# Designing a minibinder for an Erwinia pyrifoliae tail fiber assembly protein

Target, the tail fiber assembly protein (possibly a single domain of it): MKKYGIFKNYIPTPGTHAGALAAQFSAQFICDAQGNDWYELQHSFSDDTIKIVYDSAGVIQCASTDASTLWPSDACIAEINKNQLPKDFELPINTDGWQFDGKKIVPRAYTQEELQEKAGLIKENLLQLASDKIAPLRDAQELDIATDNEINELKLWMTYRVQINRIDITNAPNIKWPGMPDVSRR

Starting binder, 64 residues: DFTPEEIEAFEEIFVEVMPREIKEFKKMAKDGDVDPEAYRKMLQSFKNKFISKFYEYLEKKEEQ

Computed backbone of the complex, before any changes:
């Protein structure tokens, strides 16, 4: 298994092709801890393998079969055979839920702080959704033109928003989210 | 510092790489939501791939 990193910026030697590219195109250059340049190193990979970019905690940030699309700045890279991929792993990566343990791609183990942050984002989104539903219903009530259905819906959404606001995110990931109101009910 | 031959190769690589990135940008714009960070990442990926191909050309030419 080919693994390299951590990659850091370096200044290529003047008079080389790399130096000319840096000077004329403002191209950045990175190398691993052994001084291996990234643009050269990427040719050592097979075309039919997956290259993964992961940070110092092992969290996978991006992956591709084409290493030339990757930029492992302040990160590490590893070459993974396609038969070693987890069943649910898909390209392009659209989640932060994968990590590299030094041998294989595994589901990410979130810290308690990370789990609470994710729960906080969910809570904030649900509060905003409820507020967006409440605003026009409250307007109709304030103008004394709300229908009986609108008054009932307003109570359901206000109740929901109170329930969401009371959620304690320090219990993440063990949070039971209240059910969203079913507006099709009378 | 680049020879006329090398500049011509640069232009050919640019023409080869650019249409794909333009197609991806047009797709994002048609979806009606161009996220500035997603757009910036797309441009950076284009620059990296372009420099990678041109650097490869320069190094292979030198090995001749």

All structures here are predictions, and every effect on binding is computed from them rather than measured.

## Round 1: F10M, S52K, Y55L and E59K

Problem: Binder Phe10 rests on target Phe25, and binder Ser52 meets target Tyr39 and Gln42. Binder Tyr55 lies against target His17, Ala18, Leu21, Tyr39 and Glu40, while binder Glu59 hydrogen-bonds to target His17 near Glu40. How do these replacements affect predicted binding?

Solution: It strengthens, and this variant becomes the baseline. On the target, Met10 keeps Phe25, Lys52 lies along Gln42 and His43, and Leu55 gives up Glu40 but reaches Phe29. Lys59 forms a salt bridge with target Glu40. Turning repulsion into attraction plausibly helps, though no replacement is tested alone.

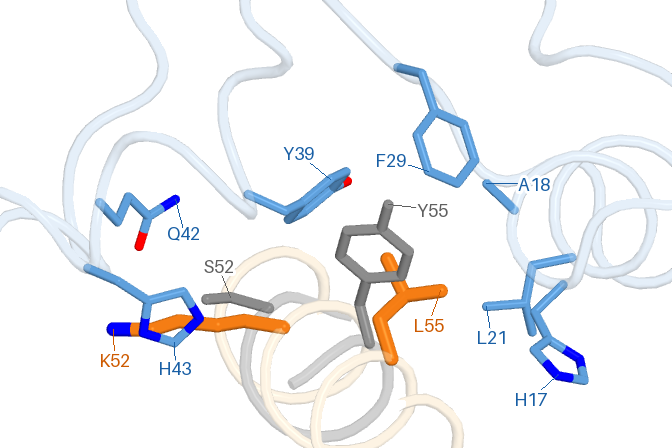
Y55L and S52K near target His17, Leu21, Phe29, Tyr39, Gln42 and His43, with old side chains gray, new ones orange and target residues blue. In every panel, a dashed line is a polar contact in that particular model; the text goes by what most predictions agree on, which may be fewer bonds.

## Round 2: Q44N and E56D

Problem: In the binder's second helix, Gln44 touches target Trp71 and Glu56 touches target His43. Is modelled binding preserved when both are shortened?

Solution: Yes, essentially, and the baseline stays. Asn44 has no lasting target contact, while Asp56 hydrogen-bonds to target His43. The changes may be minor, or may cancel.

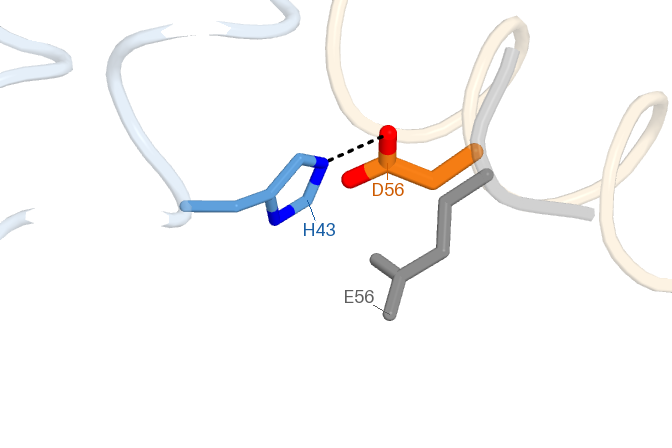
E56D beside target His43.

## Round 3: N48W, K49Y, L55I and E56S

Problem: Binder Asn48 hydrogen-bonds to target Gln42 and the backbone of Ser68 and Leu70, and rests on Trp71. Binder Lys49 touches target Ser68, binder Leu55 sits among target Leu21, Phe29 and Tyr39, and binder Glu56 meets target His43. If the baseline acquires these replacements, which way would binding move?

Solution: Sharply downward in the prediction, so they are dropped. No reliable bound arrangement emerges. Bulky tryptophan probably cannot reproduce asparagine's hydrogen bonds, but the other replacements may contribute.

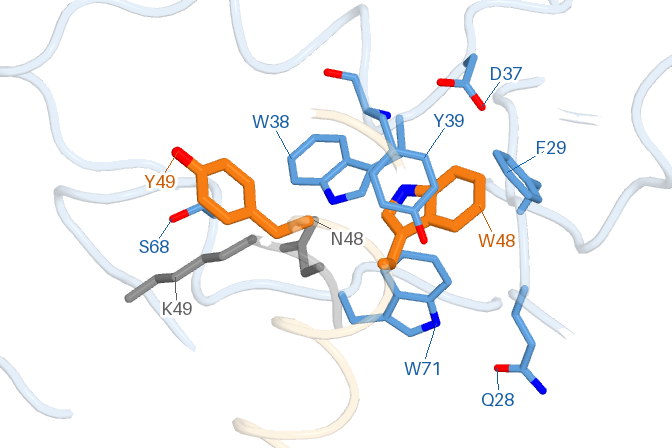
N48W and K49Y overlaid on the baseline's pose, near target Trp38, Tyr39, Ser68 and Trp71.

## Round 4: F2L and K52F

Problem: Phe2, in the binder's opening loop, covers target Ala20, Leu21, Gln24 and Phe25. Binder Lys52 lies along target Gln42 and His43. Would these replacements be expected to raise or lower binding?

Solution: Lower it, and the baseline stands. Leu2 reaches only target Gln24, while Phe52 adds target Tyr39 and Ser68. Lost hydrophobic cover could be responsible, as could a greasy ring among polar neighbors.

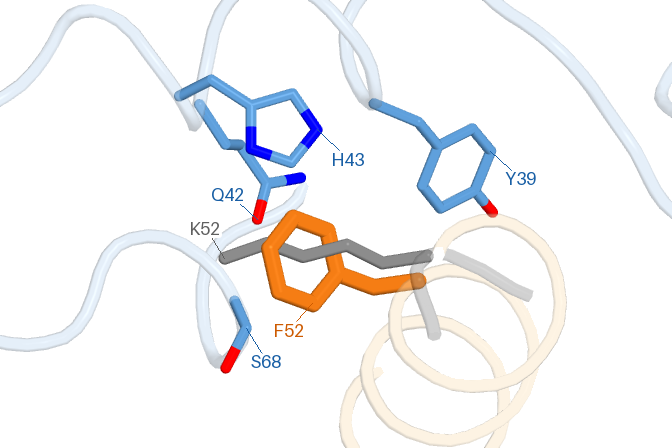
K52F among target Tyr39, Gln42, His43 and Ser68.

## Round 5: K47Q and I51V

Problem: Binder Lys47 has no stable partner, while binder Ile51 nestles against target Leu21, Ala27, Phe29 and Tyr39. What happens to the computed favorability of binding with these replacements?

Solution: It goes up, and both are carried forward. Gln47 settles on target Ala27 and Gln28, hydrogen-bonding to the Gln28 backbone and to Tyr39. The smaller Val51 keeps target Phe29 and Tyr39. The well-placed amide is an attractive explanation, although valine may share the credit.

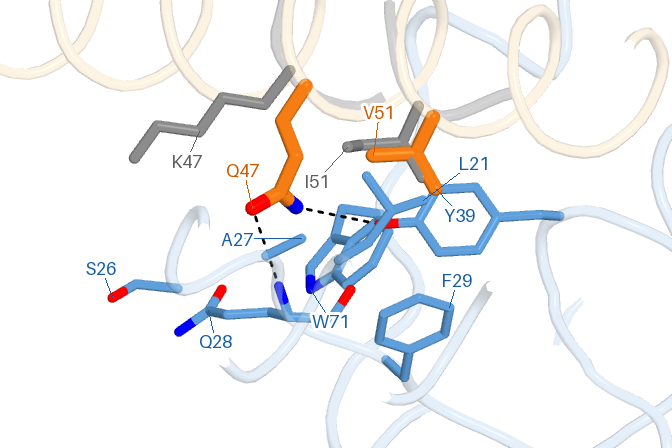
I51V and K47Q near target Leu21, Ala27, Gln28, Phe29 and Tyr39.

## Round 6: K49L and E56A

Problem: Binder Lys49 leans on target Ser68, and binder Glu56 now only grazes target His43. Does predicted binding survive removing both charges?

Solution: It survives and improves, giving a new baseline. Leu49 and Ala56 keep much the same contacts. Elsewhere, binder Arg20 gains a hydrogen bond to target Ser68, and binder Asn48 gains one to target Trp38. The benefit may be indirect, through better seating of these neighbors.

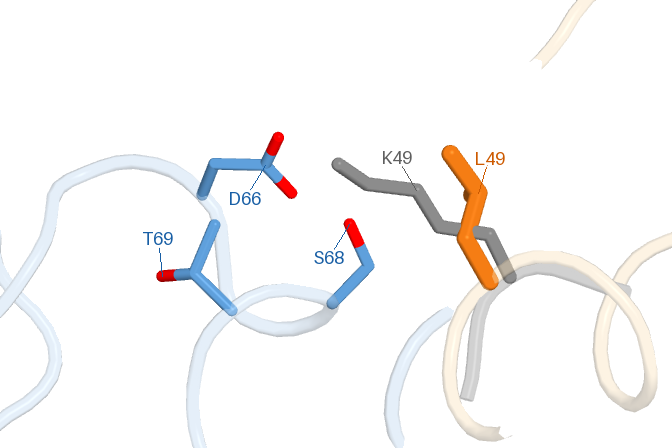
K49L beside target Asp66, Ser68 and Thr69.

## Round 7: Q44M

Problem: Binder Gln44 rests against target Trp71. With methionine here, where would binding go?

Solution: Probably nowhere: the prediction stays flat and Gln44 remains. Met44 touches the same target ring, so extra hydrophobicity seems to earn little here.

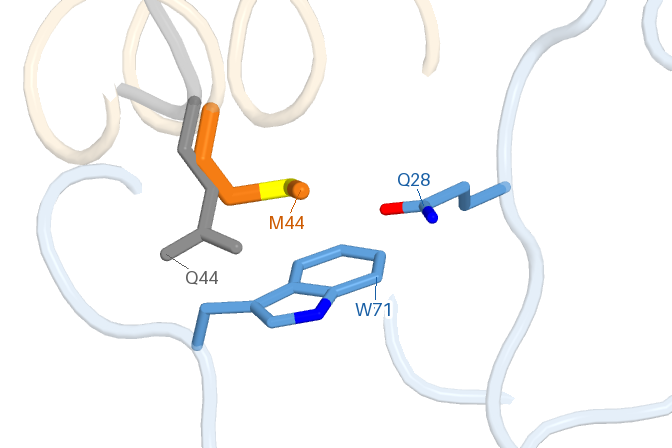
Q44M near target Gln28 and Trp71.

## Round 8: Q47E

Problem: Binder Gln47 contacts target Ala27 and hydrogen-bonds to the Gln28 backbone and Tyr39. Should the similarly shaped glutamate raise or lower modelled binding?

Solution: Lower it greatly, so Gln47 stays. The variant finds no convincing placement on the target. Glutamate lacks the amide's hydrogen-bond donor, and its negative charge is probably costly to bury here.

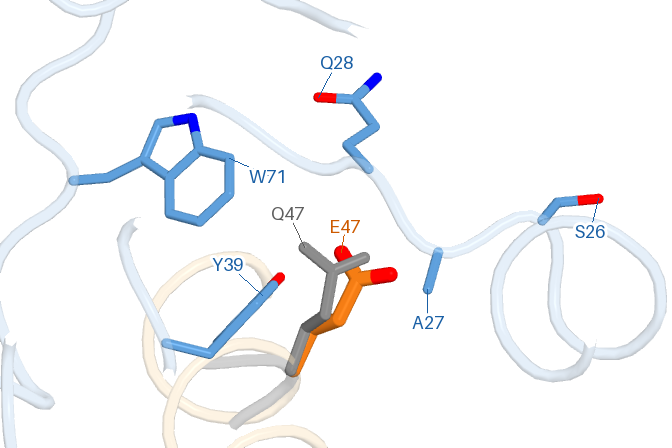
Q47E near target Ser26, Ala27, Gln28, Tyr39 and Trp71.

## Round 9: D1G, Q44R, N48Q and K52L

Problem: Binder Asp1 brushes target Gln24, and binder Gln44 touches target Trp71. Binder Asn48 hydrogen-bonds to target Trp38, Gln42, Ser68 and Leu70, while binder Lys52 meets target Tyr39, Gln42 and His43. How does computed binding respond to these replacements?

Solution: It falls steeply, and none is kept. Gly1 still brushes target Gln24, Arg44 loses Trp71, and Leu52 trades His43 for Ser68. Gln48 retains only packing on target Trp71, and binder Arg20 loses its salt bridge to target Asp66. Glutamine may be too long for the hydrogen-bond network, but its effect is not isolated.

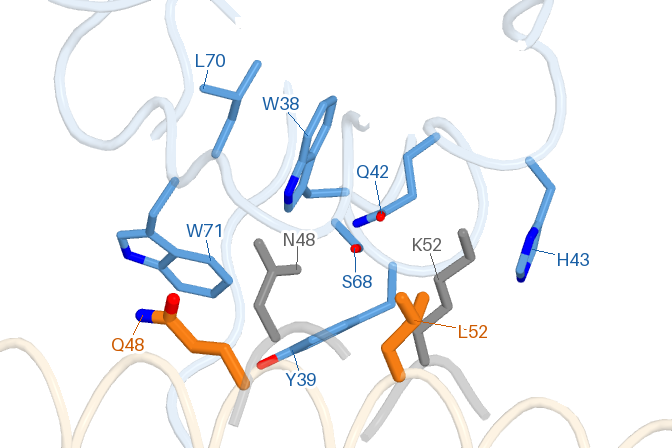
N48Q and K52L among target Trp38, Tyr39, Gln42, His43, Ser68, Leu70 and Trp71.

## Round 10: F2M

Problem: Binder Phe2 currently lies on target Leu21 and Phe25. Is binding expected to hold with methionine?

Solution: Yes, it is about the same, and Phe2 stays. Met2 keeps only target Phe25, suggesting that an aromatic ring is not essential here.

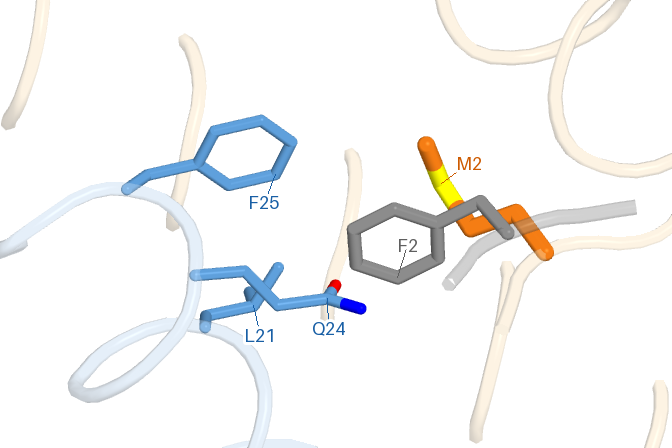
F2M near target Leu21, Gln24 and Phe25.

## Round 11: L49Y and F54W

Problem: Binder Leu49 touches target Ser68, and binder Phe54 touches target Leu21. Suppose both grow larger: which direction does predicted binding take?

Solution: It stays level, leaving the baseline unchanged. Tyr49 and Trp54 keep the same partners, while binder Met10 loses target Phe25. The extra bulk appears to find nothing new to grip. Tyrosine's tolerance here also makes it a less likely culprit in round 3.

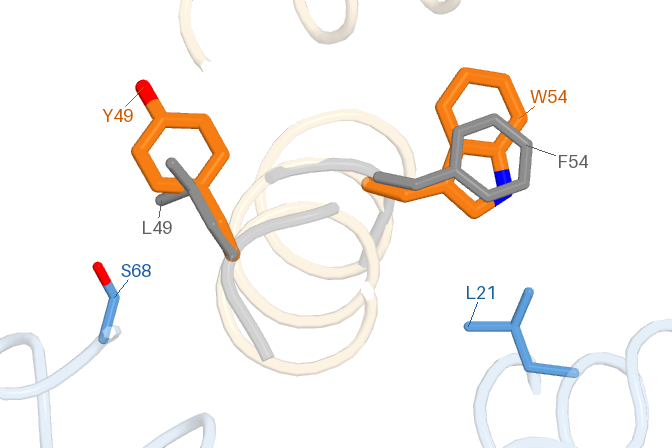
L49Y and F54W with target Ser68 and Leu21.

## Round 12: Q47E and K59R

Problem: Binder Gln47 hydrogen-bonds to target Gln28 and Tyr39, and binder Lys59 pairs with target Glu40. Would these replacements together raise or lower computed binding?

Solution: Lower it drastically, and both are discarded. Again no dependable complex is predicted. Q47E does this alone, so we learn little about arginine at position 59.

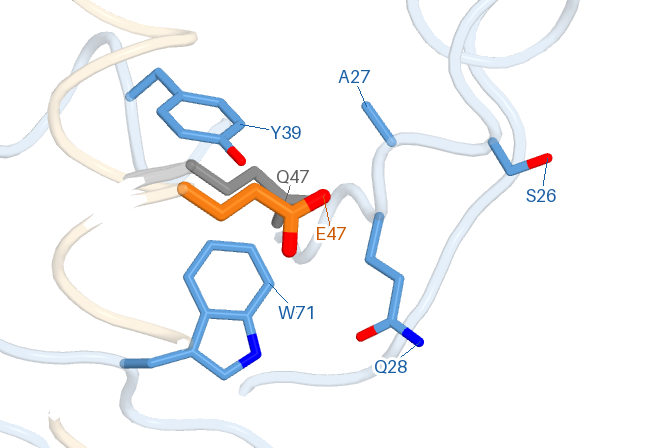
Q47E with target Ala27, Gln28 and Tyr39 nearby.

## Round 13: Q44H, K52A, L58E and E62D

Problem: Binder Gln44 meets target Trp71, and binder Lys52 spans target Tyr39, Gln42 and His43. Binder Leu58 rests on target His17, to which binder Glu62 hydrogen-bonds. How is the modelled favorability of binding affected?

Solution: It drops a long way, so the baseline holds. His44 adds a hydrogen bond to target Gln28, and Glu58 and Asp62 keep target His17. Ala52, however, scarcely reaches its neighbors, and binder Lys59 loses target Glu40. The missing lysine side chain and the added negative charge are both plausible causes.

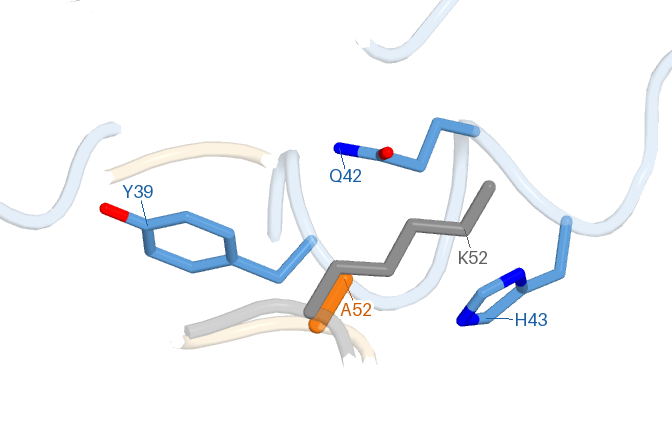
K52A facing target Tyr39, Gln42 and His43.

## Round 14: L58V

Problem: Binder Leu58 sits against target His17. Is predicted binding preserved with the shorter valine?

Solution: Preserved and improved, so Val58 joins the baseline. It still touches target His17, which now also packs against binder Phe2 and hydrogen-bonds to binder Glu6. Binder Val51 gains target Leu21, while binder Leu55 loses target Phe29 and Tyr39. A smaller side chain may let the binder settle better around the histidine.

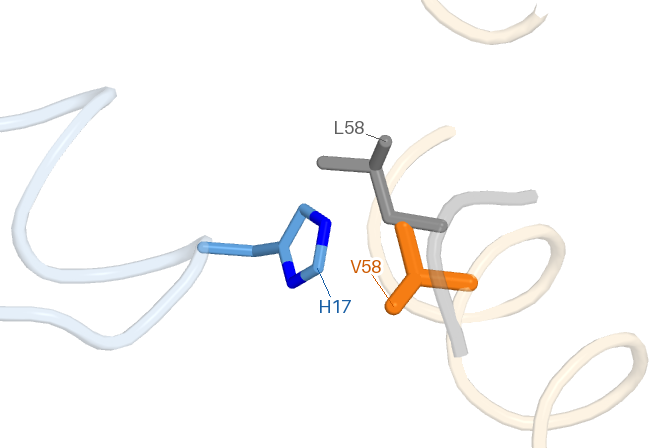
L58V beside target His17.

## Round 15: R20F and V51T

Problem: Arg20, in the binder's first helix, forms a salt bridge with target Asp66 and hydrogen-bonds to Ser68. Binder Val51 sits against target Leu21, Phe29 and Tyr39. If both are replaced, which way is binding expected to move?

Solution: Far downward, and neither is adopted. Phe20 merely touches target Thr69, Thr51 loses target Leu21, and binder Gln47 loses its hydrogen bond to target Tyr39. Either could hurt: one removes a charged anchor, and the other puts a hydroxyl into a hydrophobic patch.

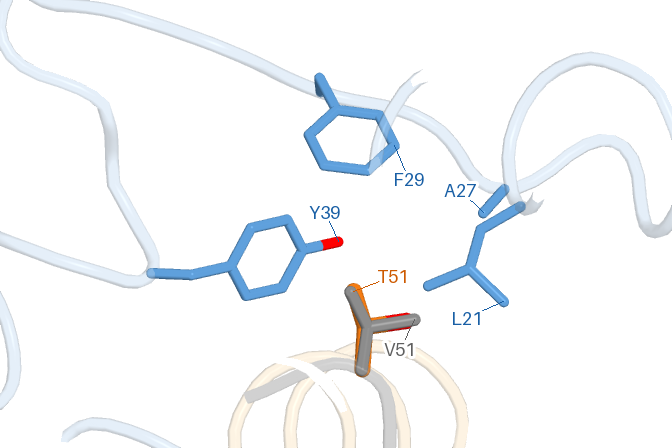
V51T among target Leu21, Ala27, Phe29 and Tyr39.

## Round 16: K52L

Problem: Binder Lys52 runs along target Gln42 and His43. Would leucine alone raise or lower predicted binding?

Solution: Lower it substantially, so lysine stays. Leu52 leaves target His43 for Tyr39 and Ser68, and binder Arg20 and Gln47 lose hydrogen bonds to the target backbone. A branched hydrophobe seems to unsettle this polar spot. This replacement could also account for much of round 9's decline.

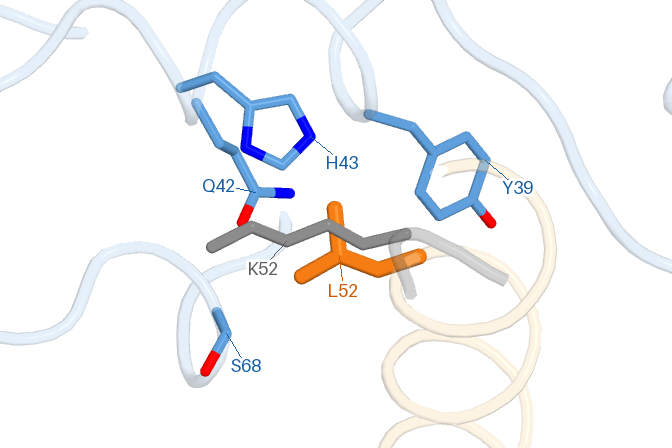
K52L among target Tyr39, Gln42, His43 and Ser68.

## The resulting design

The best design comes from round 14 and is predicted to bind far better than the start, with a confidently modelled interface. It carries F10M, K47Q, K49L, I51V, S52K, Y55L, E56A, L58V and E59K.

Final sequence: DFTPEEIEAMEEIFVEVMPREIKEFKKMAKDGDVDPEAYRKMLQSFQNLFVKKFLAYVKKKEEQ

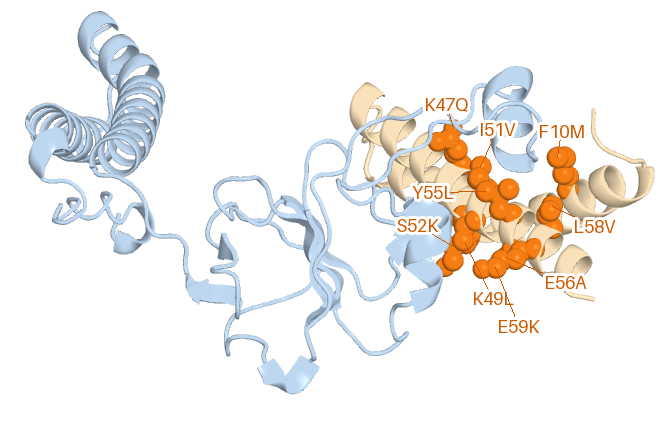
The final complex, with the target pale blue, the binder pale orange and side chains that differ from the start as orange spheres.

## What this target wants

The predictions favor a precise polar center on the binder's second helix: a neutral amide, Gln47, for target Gln28 and Tyr39, and long, charged Lys52 along target Gln42 and His43. They also appear to favor compact Asn48 for target Trp38, Gln42, Ser68 and Leu70, though it is only ever replaced alongside other residues. With the same caveat, positive binder residues Arg20 and Lys59 suit target Asp66 and Glu40.

Beside this center, the models favor modest aliphatic side chains at binder positions 51, 55 and 58, against the target surface formed by His17, Leu21, Phe29 and Tyr39. Binder Phe2, Met10 and Phe54 add hydrophobic cover over target Leu21 and Phe25. Binder positions 44, 49 and 56 look more forgiving.

The clearest things to avoid in the binder are glutamate at 47 and leucine at 52, each predicted to be very damaging alone. Combined replacements also caution against enlarging Asn48, putting alanine or phenylalanine at 52, removing Arg20 or making position 51 polar.